The binder covers a largely helical, hydrophobic surface of a bacterial nitroreductase family deazaflavin-dependent oxidoreductase, with arginines along its edges. The starting design is a 79-residue minibinder with three helices and an aspartate-rich loop. All structures and effects on binding described here are computed estimates, plausible but never measured.

Target sequence: MDPNTAARLRRAFKLLNRFIMLPLWRLGLGGWVNCWPSVGGRIMVIAHTGRKTGRRRRTPVNYACIDGEVYCLSGFGGGSDWYRNIQVRPEVEVWLPDGWWAGVAKDVTDTTDQRLLLLRQVLIGSGFAAYLAGINPHTLTDQALDSATATYRLLHIRRREARTGPGGPGNLAWVWPATTTLLLPLLLVARRRKRGAQL

Starting binder sequence: MTLEELLEELQKAFEEFKKHYSKDDDDDDDDKGGEAFFSAAFKFFVYFAELKGEGNSEETLLKILKEFIELLMEIADSL

Predicted starting complex, target first:
């Protein structure tokens, strides 16, 4: 993929993540967005610390879980802010469909003996994102995959401790019962007004 | 609604959102004006889920997601 298209995709994914995916996860719909992994991909949220501001940031990323271990990748080279942040402060949290964990992220691109296998599995779990990058992880040879992913960084996230309480996935899920409680009386009033208008 | 109408609604919601947009990455907890943008995007994902439930092929669903991402690319270019 050429550098200009890659930069445009990174900006588009930033909008998607910030204004669409994160709200979905905060509303408790993280499991819902993972219902079609062959199309929508497997998506988790990494919480990481901004290297310049010290503030906690949350970034949806595609992932694979292999033998109980979580892997993801930085797919547009070393330029992403979340990747740079974890290089400085590797203590992260992950929001997975089945839980919320504190853990430690490590770039294993140059230290694993399974680089291409792990990259292929993360790309299989990336659904449409791999499609947009022009990568078919099911059919590319190891040589073609190696060339296509030469600038990619592979991350391992070792989960240490389950998290609970405020600030995690679904922290805005209270809106569903709240809106249901509000909307039902409004619908009943609207139906009374329709019946009254017909009299 | 058609895919075209949903993508137009998203574009219109973005124009309202743009009034409050900040390029600073540390605003993810304080985003104002994004409610219409999220609402339009949520409608798109409901539409997408309905197409999957109707048995559309993965190829068709990937093409539809591609159109959505291309719109986001155009939106991002305008910022």
């Amino acid at each position: 993929m050429d550098p200009n298209t890659a930069a445009r995709l990174r900006r588009a994914f930033k909008l998607l993540n910030r204004f669409i995916m994160l709200p979905l996860w905060r509303l408790g719909l993280g499991g819902w967005v993972n219902c079609w992994p062959s199309v929508g991909g497997r998506i988790m949220v990494i919480a990481h610390t901004g290297r310049k501001t010290g503030r906690r940031r949350r970034t949806p990323v595609n992932y694979a879980c292999i033998d109980g271990e979580v892997y993801c990748l930085s797919g547009f080279g070393g330029g992403s802010d979340w990747y740079r942040n974890i290089q400085v402060r590797p203590e992260v949290e992950v929001w997975l469909p089945d839980g919320w964990w504190a853990g430690v992220a490590k770039d294993v691109t140059d230290t694993t003996d399974q680089r291409l296998l792990l990259l292929r599995q993360v790309l299989i779990g990336s659904g449409f994102a791999a499609y947009l990058a022009g990568i078919n992880p099911h059919t590319l040879t190891d040589q073609a995959l190696d060339s296509a992913t030469a600038t990619y960084r592979l991350l391992h996230i070792r989960r240490r401790e389950a998290r609970t309480g405020p600030g995690g996935p679904g922290n805005l899920a209270w809106v569903w019962p709240a809106t249901t409680t509000l909307l039902l009386p409004l619908l009943l009033v609207a139906r009374r007004r329709k019946r009254g208008a017909q009299l | 609604m058609t895919l075209e109408e949903l993508l137009e609604e998203l574009q219109k919601a973005f124009e309202e959102f743009k009034k409050h947009y900040s390029k600073d990455d540390d605003d993810d907890d304080d985003d104002k004006g994004g409610e219409a943008f999220f609402s339009a995007a949520f409608k798109f994902f409901v539409y997408f889920a309905e197409l999957k439930g109707e048995g559309n092929s993965e190829e068709t669903l990937l093409k539809i997601l591609k159109e959505f991402i291309e719109l986001l690319m155009e939106i991002a270019d305008s910022l």

Each candidate adds binder mutations to the current lead, initially the starting design, and is compared with it.

## Candidate 1

S22->A + F38->I + M73->I alters a loop serine with a backbone hydrogen bond to target R18, a helix 2 ring against target I20, P23, L24 and L27, and a helix 3 methionine against target R8, L9 and A12. In this variant, the predicted interaction is greatly weakened. No reliable pose emerges to show which mutation is responsible.

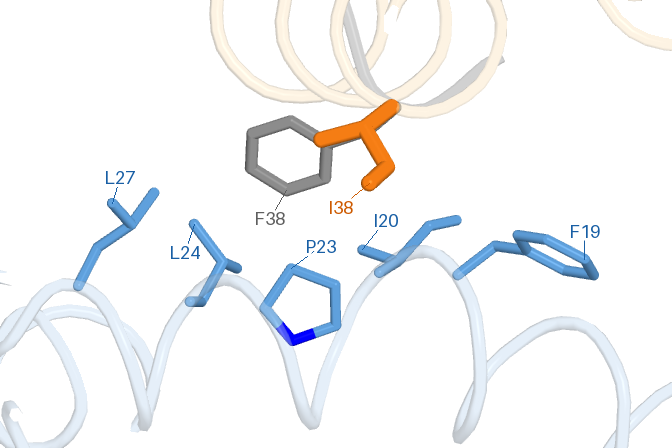
F38->I near target I20, P23, L24 and L27, with the old side chain gray, the new one orange and target residues blue. Here and below, any dashes link polar atoms that lie close in one sampled model; the discussion ignores those that don't recur across predictions.

## Candidate 2

Y21->F + D27->A + L65->K changes loop residues that touch target F19 and pair with target R18, respectively, and a helix 3 leucine against target V39 and F128. The prediction flags a possible large affinity loss. The binder cannot be placed with confidence, although burying lysine among nonpolar side chains is a plausible cost.

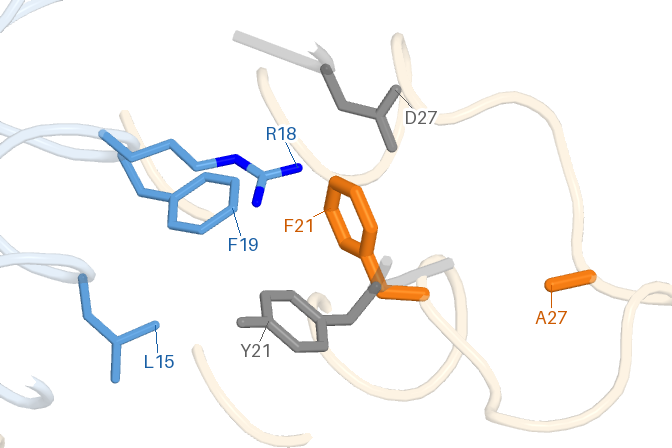
Y21->F + D27->A, laid onto the earlier design's pose, near target L15, R18 and F19.

## Candidate 3

In D25->S + D26->T + E58->L, the original loop aspartates form salt bridges with target K14 and R57, respectively, and D25 also lies near the like-charged target D81. Helix 3 residue E58 hydrogen-bonds to target S38 and touches target V39. With these mutations, the binder is expected to bind about as before, and the starting design remains the current lead. S25 and the T26 backbone hydrogen-bond to target R18, perhaps offsetting the lost interactions, while L58 only grazes the target.

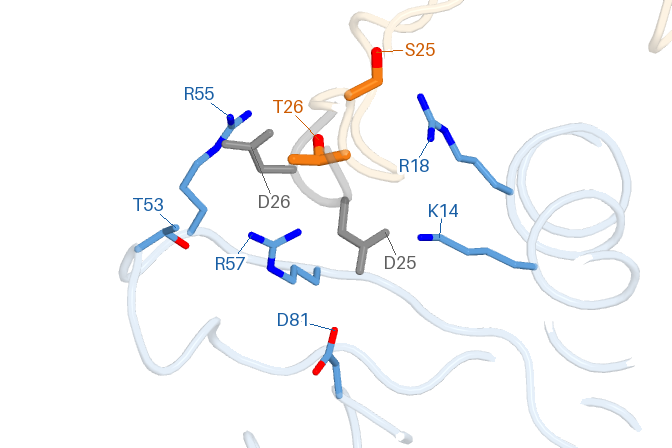
D25->S + D26->T near target K14, R18, R57 and D81.

## Candidate 4

F17->R + S22->T + F48->L replaces a helix 1 ring against target F19, the serine bonded to target R18 and a helix 2 ring against target V39. The modelled interaction is weakened. R17 still meets target F19 but brings positive charge near target R18, and T22 and L48 make no lasting contact. Repulsion and lost packing may outweigh new salt bridges from binder D28 to target R26 and R58.

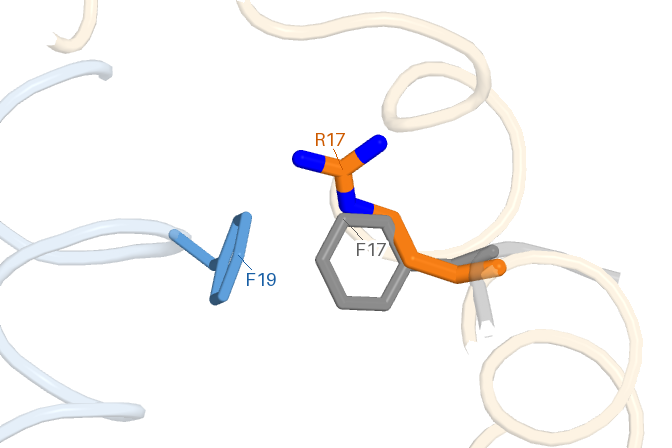
F17->R beside target F19.

## Candidate 5

D25->K + E58->D + I69->F changes the aspartate near target K14 and D81, the glutamate bonded to target S38 and a helix 3 isoleucine against target F128 and L132. The prediction flags a possible affinity gain, and this candidate becomes the current lead.

F69 keeps the isoleucine's partners and also reaches target L9, A12 and F13, so the larger ring probably helps by bridging nonpolar patches on separate target helices. D58 preserves the hydrogen bond. K25 has no stable partner, and binder D29 loses its salt bridges to target R26 and R58, suggesting that these are dispensable.

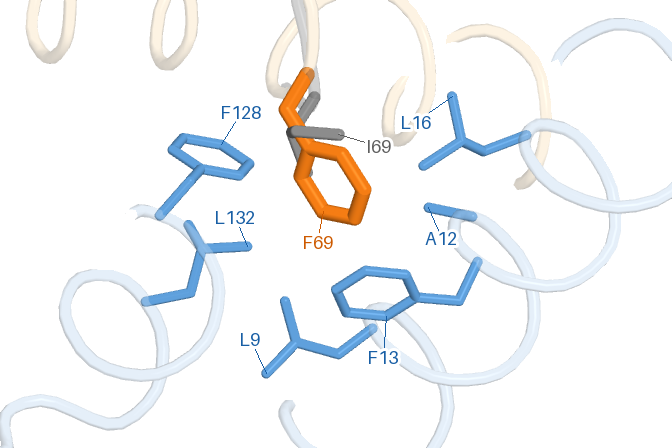
I69->F among target L9, A12, F13, F128 and L132.

## Candidate 6

F48->W + L62->V + M73->A alters the ring on target V39, a helix 3 leucine against target V39 and F128, and the methionine on target R8, L9 and A12. Once mutated, the binder is predicted to bind far more loosely. W48 adds target W36, but V62 loses target F128 and A73 retains only target R8. Shortening these helix 3 side chains likely leaves nonpolar surface uncovered.

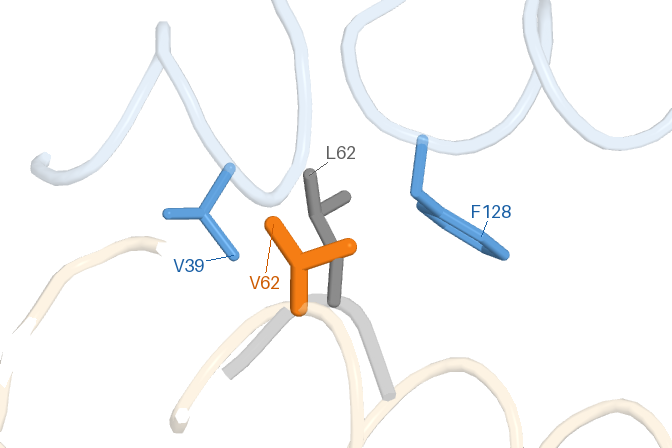
L62->V beside target V39 and F128.

## Candidate 7

G34->L + L62->V + F69->I changes a helix 2 glycine with no regular partner, the leucine on target V39 and F128, and the bridging ring. The computed interaction is weakened. L34 gains target F19 and V62 keeps the leucine's partners, but I69 releases target L9, A12 and F13. Reduced bulk at both 62 and 69 may explain the loss.

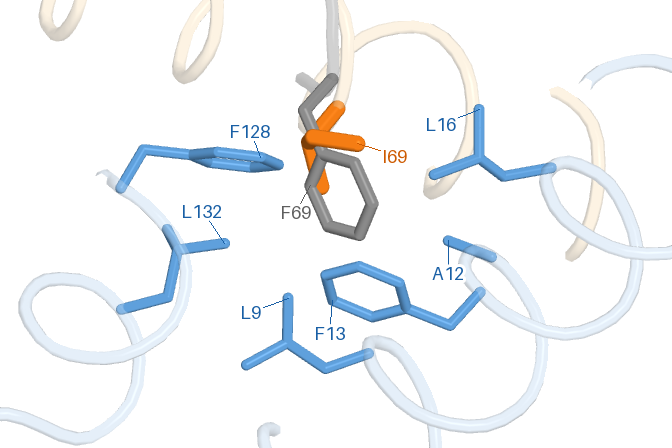
F69->I among target L9, A12, F13, F128 and L132.

## Candidate 8

F17->Y + F42->L + F69->T replaces the ring on target F19, a helix 2 ring on target L24 and L29, and the bridging ring. A possible affinity loss is predicted. Y17 keeps its partner, whereas L42 only brushes target L24 and T69 reaches just target F128 and L132. Thinner hydrophobic packing on both helices is the likely cause.

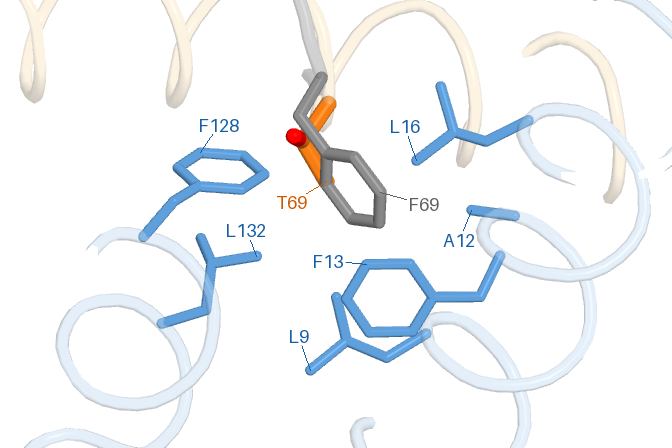
F69->T among target L9, A12, F13, F128 and L132.

## Candidate 9

K52->E + N56->L + L79->M alters a helix 2 lysine against target W36, a loop asparagine without a stable contact and the terminal leucine on target L15. With these changes, the binder is expected to bind more loosely. E52 and M79 keep the same partners and L56 gains none, so the contacts do not explain the result.

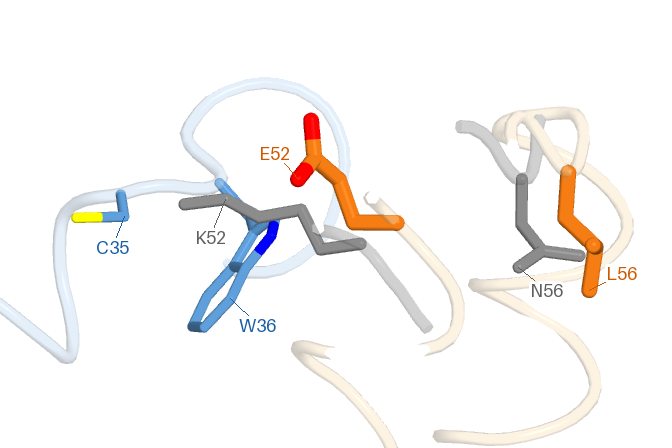
K52->E + N56->L near target C35 and W36.

## Candidate 10

L6->A + L62->M + F69->I changes a helix 1 leucine outside the interface, the leucine on target V39 and F128, and the bridging ring. The predicted interaction is roughly preserved, and the current lead stays. I69 again loses target L9, A12 and F13, but M62 adds target Y131 and binder F68 gains target L16. Packing elsewhere may therefore compensate for the missing ring.

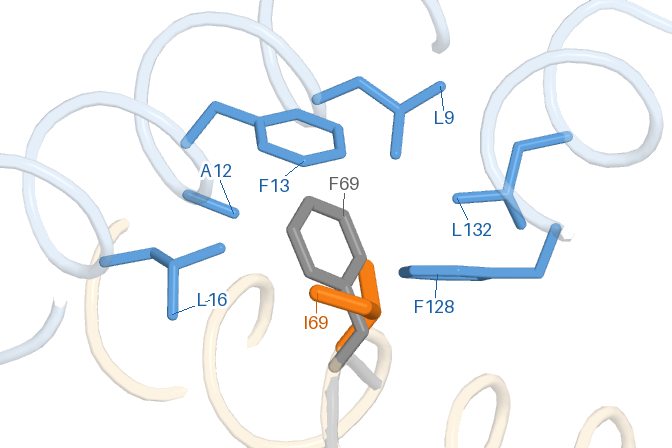
F69->I near target L9, A12, F13, L16, F128 and L132.

## Candidate 11

F37->M + V46->L + L62->I replaces a helix 2 ring on target F19, a valine on the same helix with no lasting contact, and the leucine on target V39 and F128. The prediction flags a possible affinity gain, and all three mutations pass into the current lead.

M37 keeps target F19, L46 reaches target W32, and I62 adds target Y131, which binder K66 no longer touches. Wider nonpolar coverage plausibly helps, although no mutation can be credited alone.

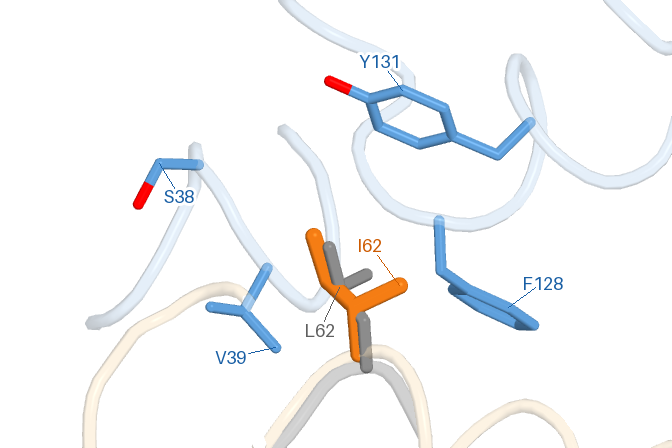
L62->I among target S38, V39, F128 and Y131.

## Candidate 12

F17->K + F42->G + L79->D removes a ring now touching target L15 and F19, another on target L24, L29 and W32, and the leucine on target L15. The resulting binder is predicted to bind far more loosely. K17 retains only target F19, G42 and D79 disengage, and binder L46 loses target W32. Lost hydrophobic burial is the likely cost, and glycine may also destabilize helix 2.

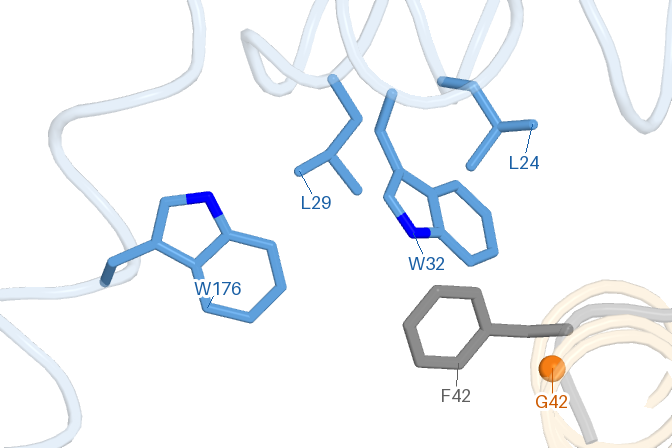
F42->G near target L24, L29, W32 and W176.

## Candidate 13

I62->L + F68->K + M73->L changes helix 3 where it meets target V39, F128 and Y131 (position 62), target L16 (68), and target R8, L9 and A12 (73). The modelled interaction is greatly weakened, with no dependable pose. Since earlier leads tolerate L62, a charge against target L16 is a likelier cause, though a contribution from L73 cannot be excluded.

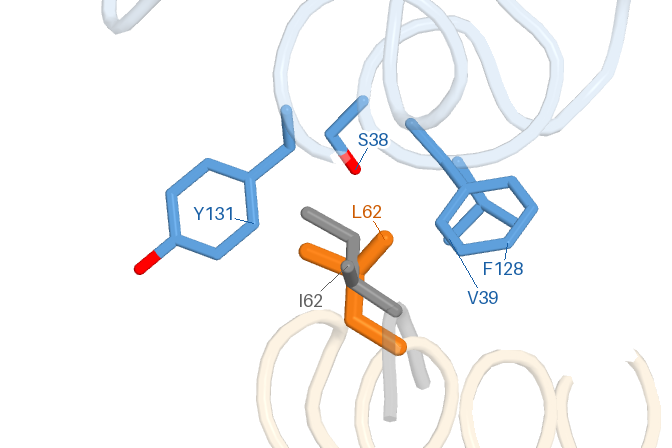
I62->L near target S38, V39, F128 and Y131.

## Candidate 14

F48->L + L65->I + F69->H alters the ring on target V39, the leucine on target V39 and F128, and the bridging ring. The prediction flags a possible large affinity loss. I65 keeps its partners, but L48 falls out of contact and H69 loses target L9 and A12. Shorter reach at 48 and a smaller, polar ring at 69 may both suit this surface poorly.

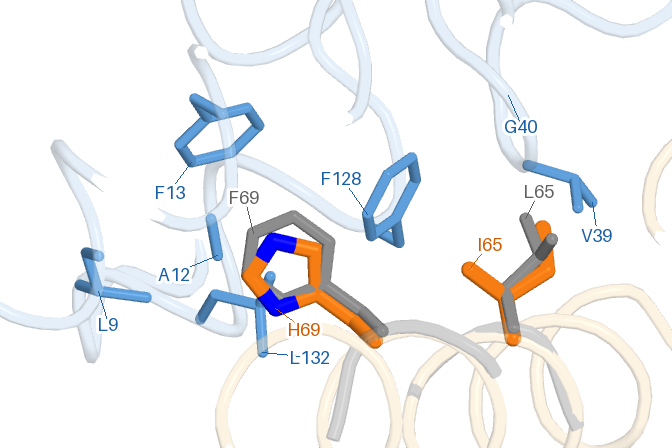
L65->I + F69->H near target L9, A12, F13, V39, F128 and L132.

## Candidate 15

L46->W + K52->W + L72->Y replaces side chains resting on target W32, W36 and L16, respectively. With these rings in place, the binder is expected to bind far more loosely. Crowding along helices 2 and 3 is conceivable, but the modelled complex is too uncertain to show it.

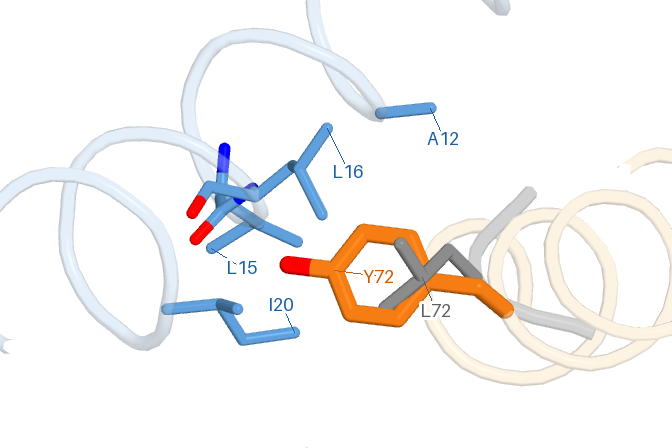
L72->Y near target A12, L15, L16 and I20.

## Candidate 16

F48->I + K52->W + L72->A changes the residues against target V39, W36 and L16, respectively. The predicted interaction is greatly weakened. W52 and A72 keep their partners, but I48 disengages, and binder A49 loses target W36 as binder D58 gains a hydrogen bond to it. Less packing at 48 and 72 may combine with a poor fit of tryptophan at 52.

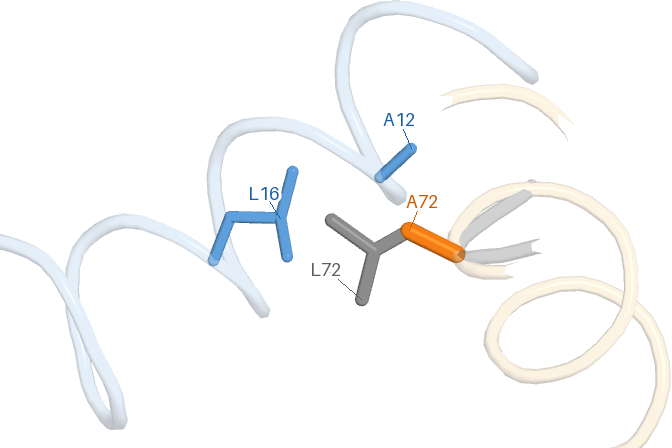
L72->A beside target A12 and L16.

## Final design and target preferences

Candidate 11 is the best design by predicted binding, and its interface is modelled with confidence. It differs from the start by D25->K + F37->M + V46->L + E58->D + L62->I + I69->F.

Final binder sequence: MTLEELLEELQKAFEEFKKHYSKDKDDDDDDKGGEAMFSAAFKFFLYFAELKGEGNSDETLIKILKEFFELLMEIADSL

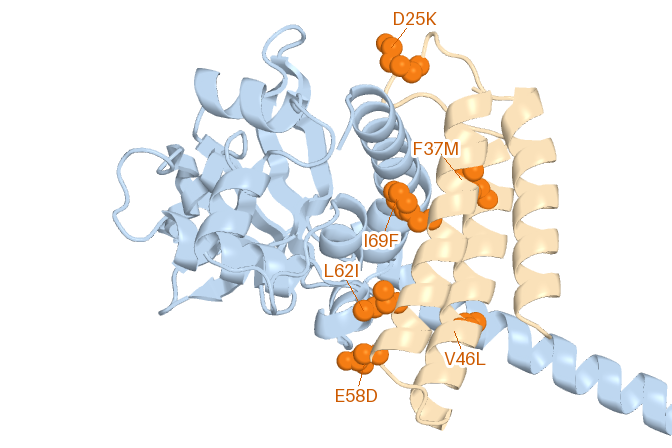
The final complex, with the target pale blue, the binder pale orange and side chains that differ from the start as orange spheres.

The predictions favor a broad hydrophobic face on binder helices 2 and 3, although individual preferences are inferred from combined mutations. On helix 3, they favor phenylalanine at 69, reaching from target L9 and F13 to F128 and L132, and isoleucine or perhaps methionine at 62, reaching target Y131. Nonpolar binder L65, F68, L72 and M73 complete that strip. On helix 2, they favor phenylalanines at 38 and 42 around target L24, leucine at 46 against target W32, and phenylalanine at 48 against target V39. Binder F17 and M37 cover target F19.

At the polar edge, the favored design keeps binder D58 bonded to target S38, binder D77 paired with target R8 and R11, and loop aspartates facing target arginines, though the loop's pairings vary. The predictions argue against charges at binder positions 17, 65, 68 and 79, smaller side chains at 42, 48, 72 and 73, valine at 62, polar residues at 69, and bulky new rings at 46, 52 and 72.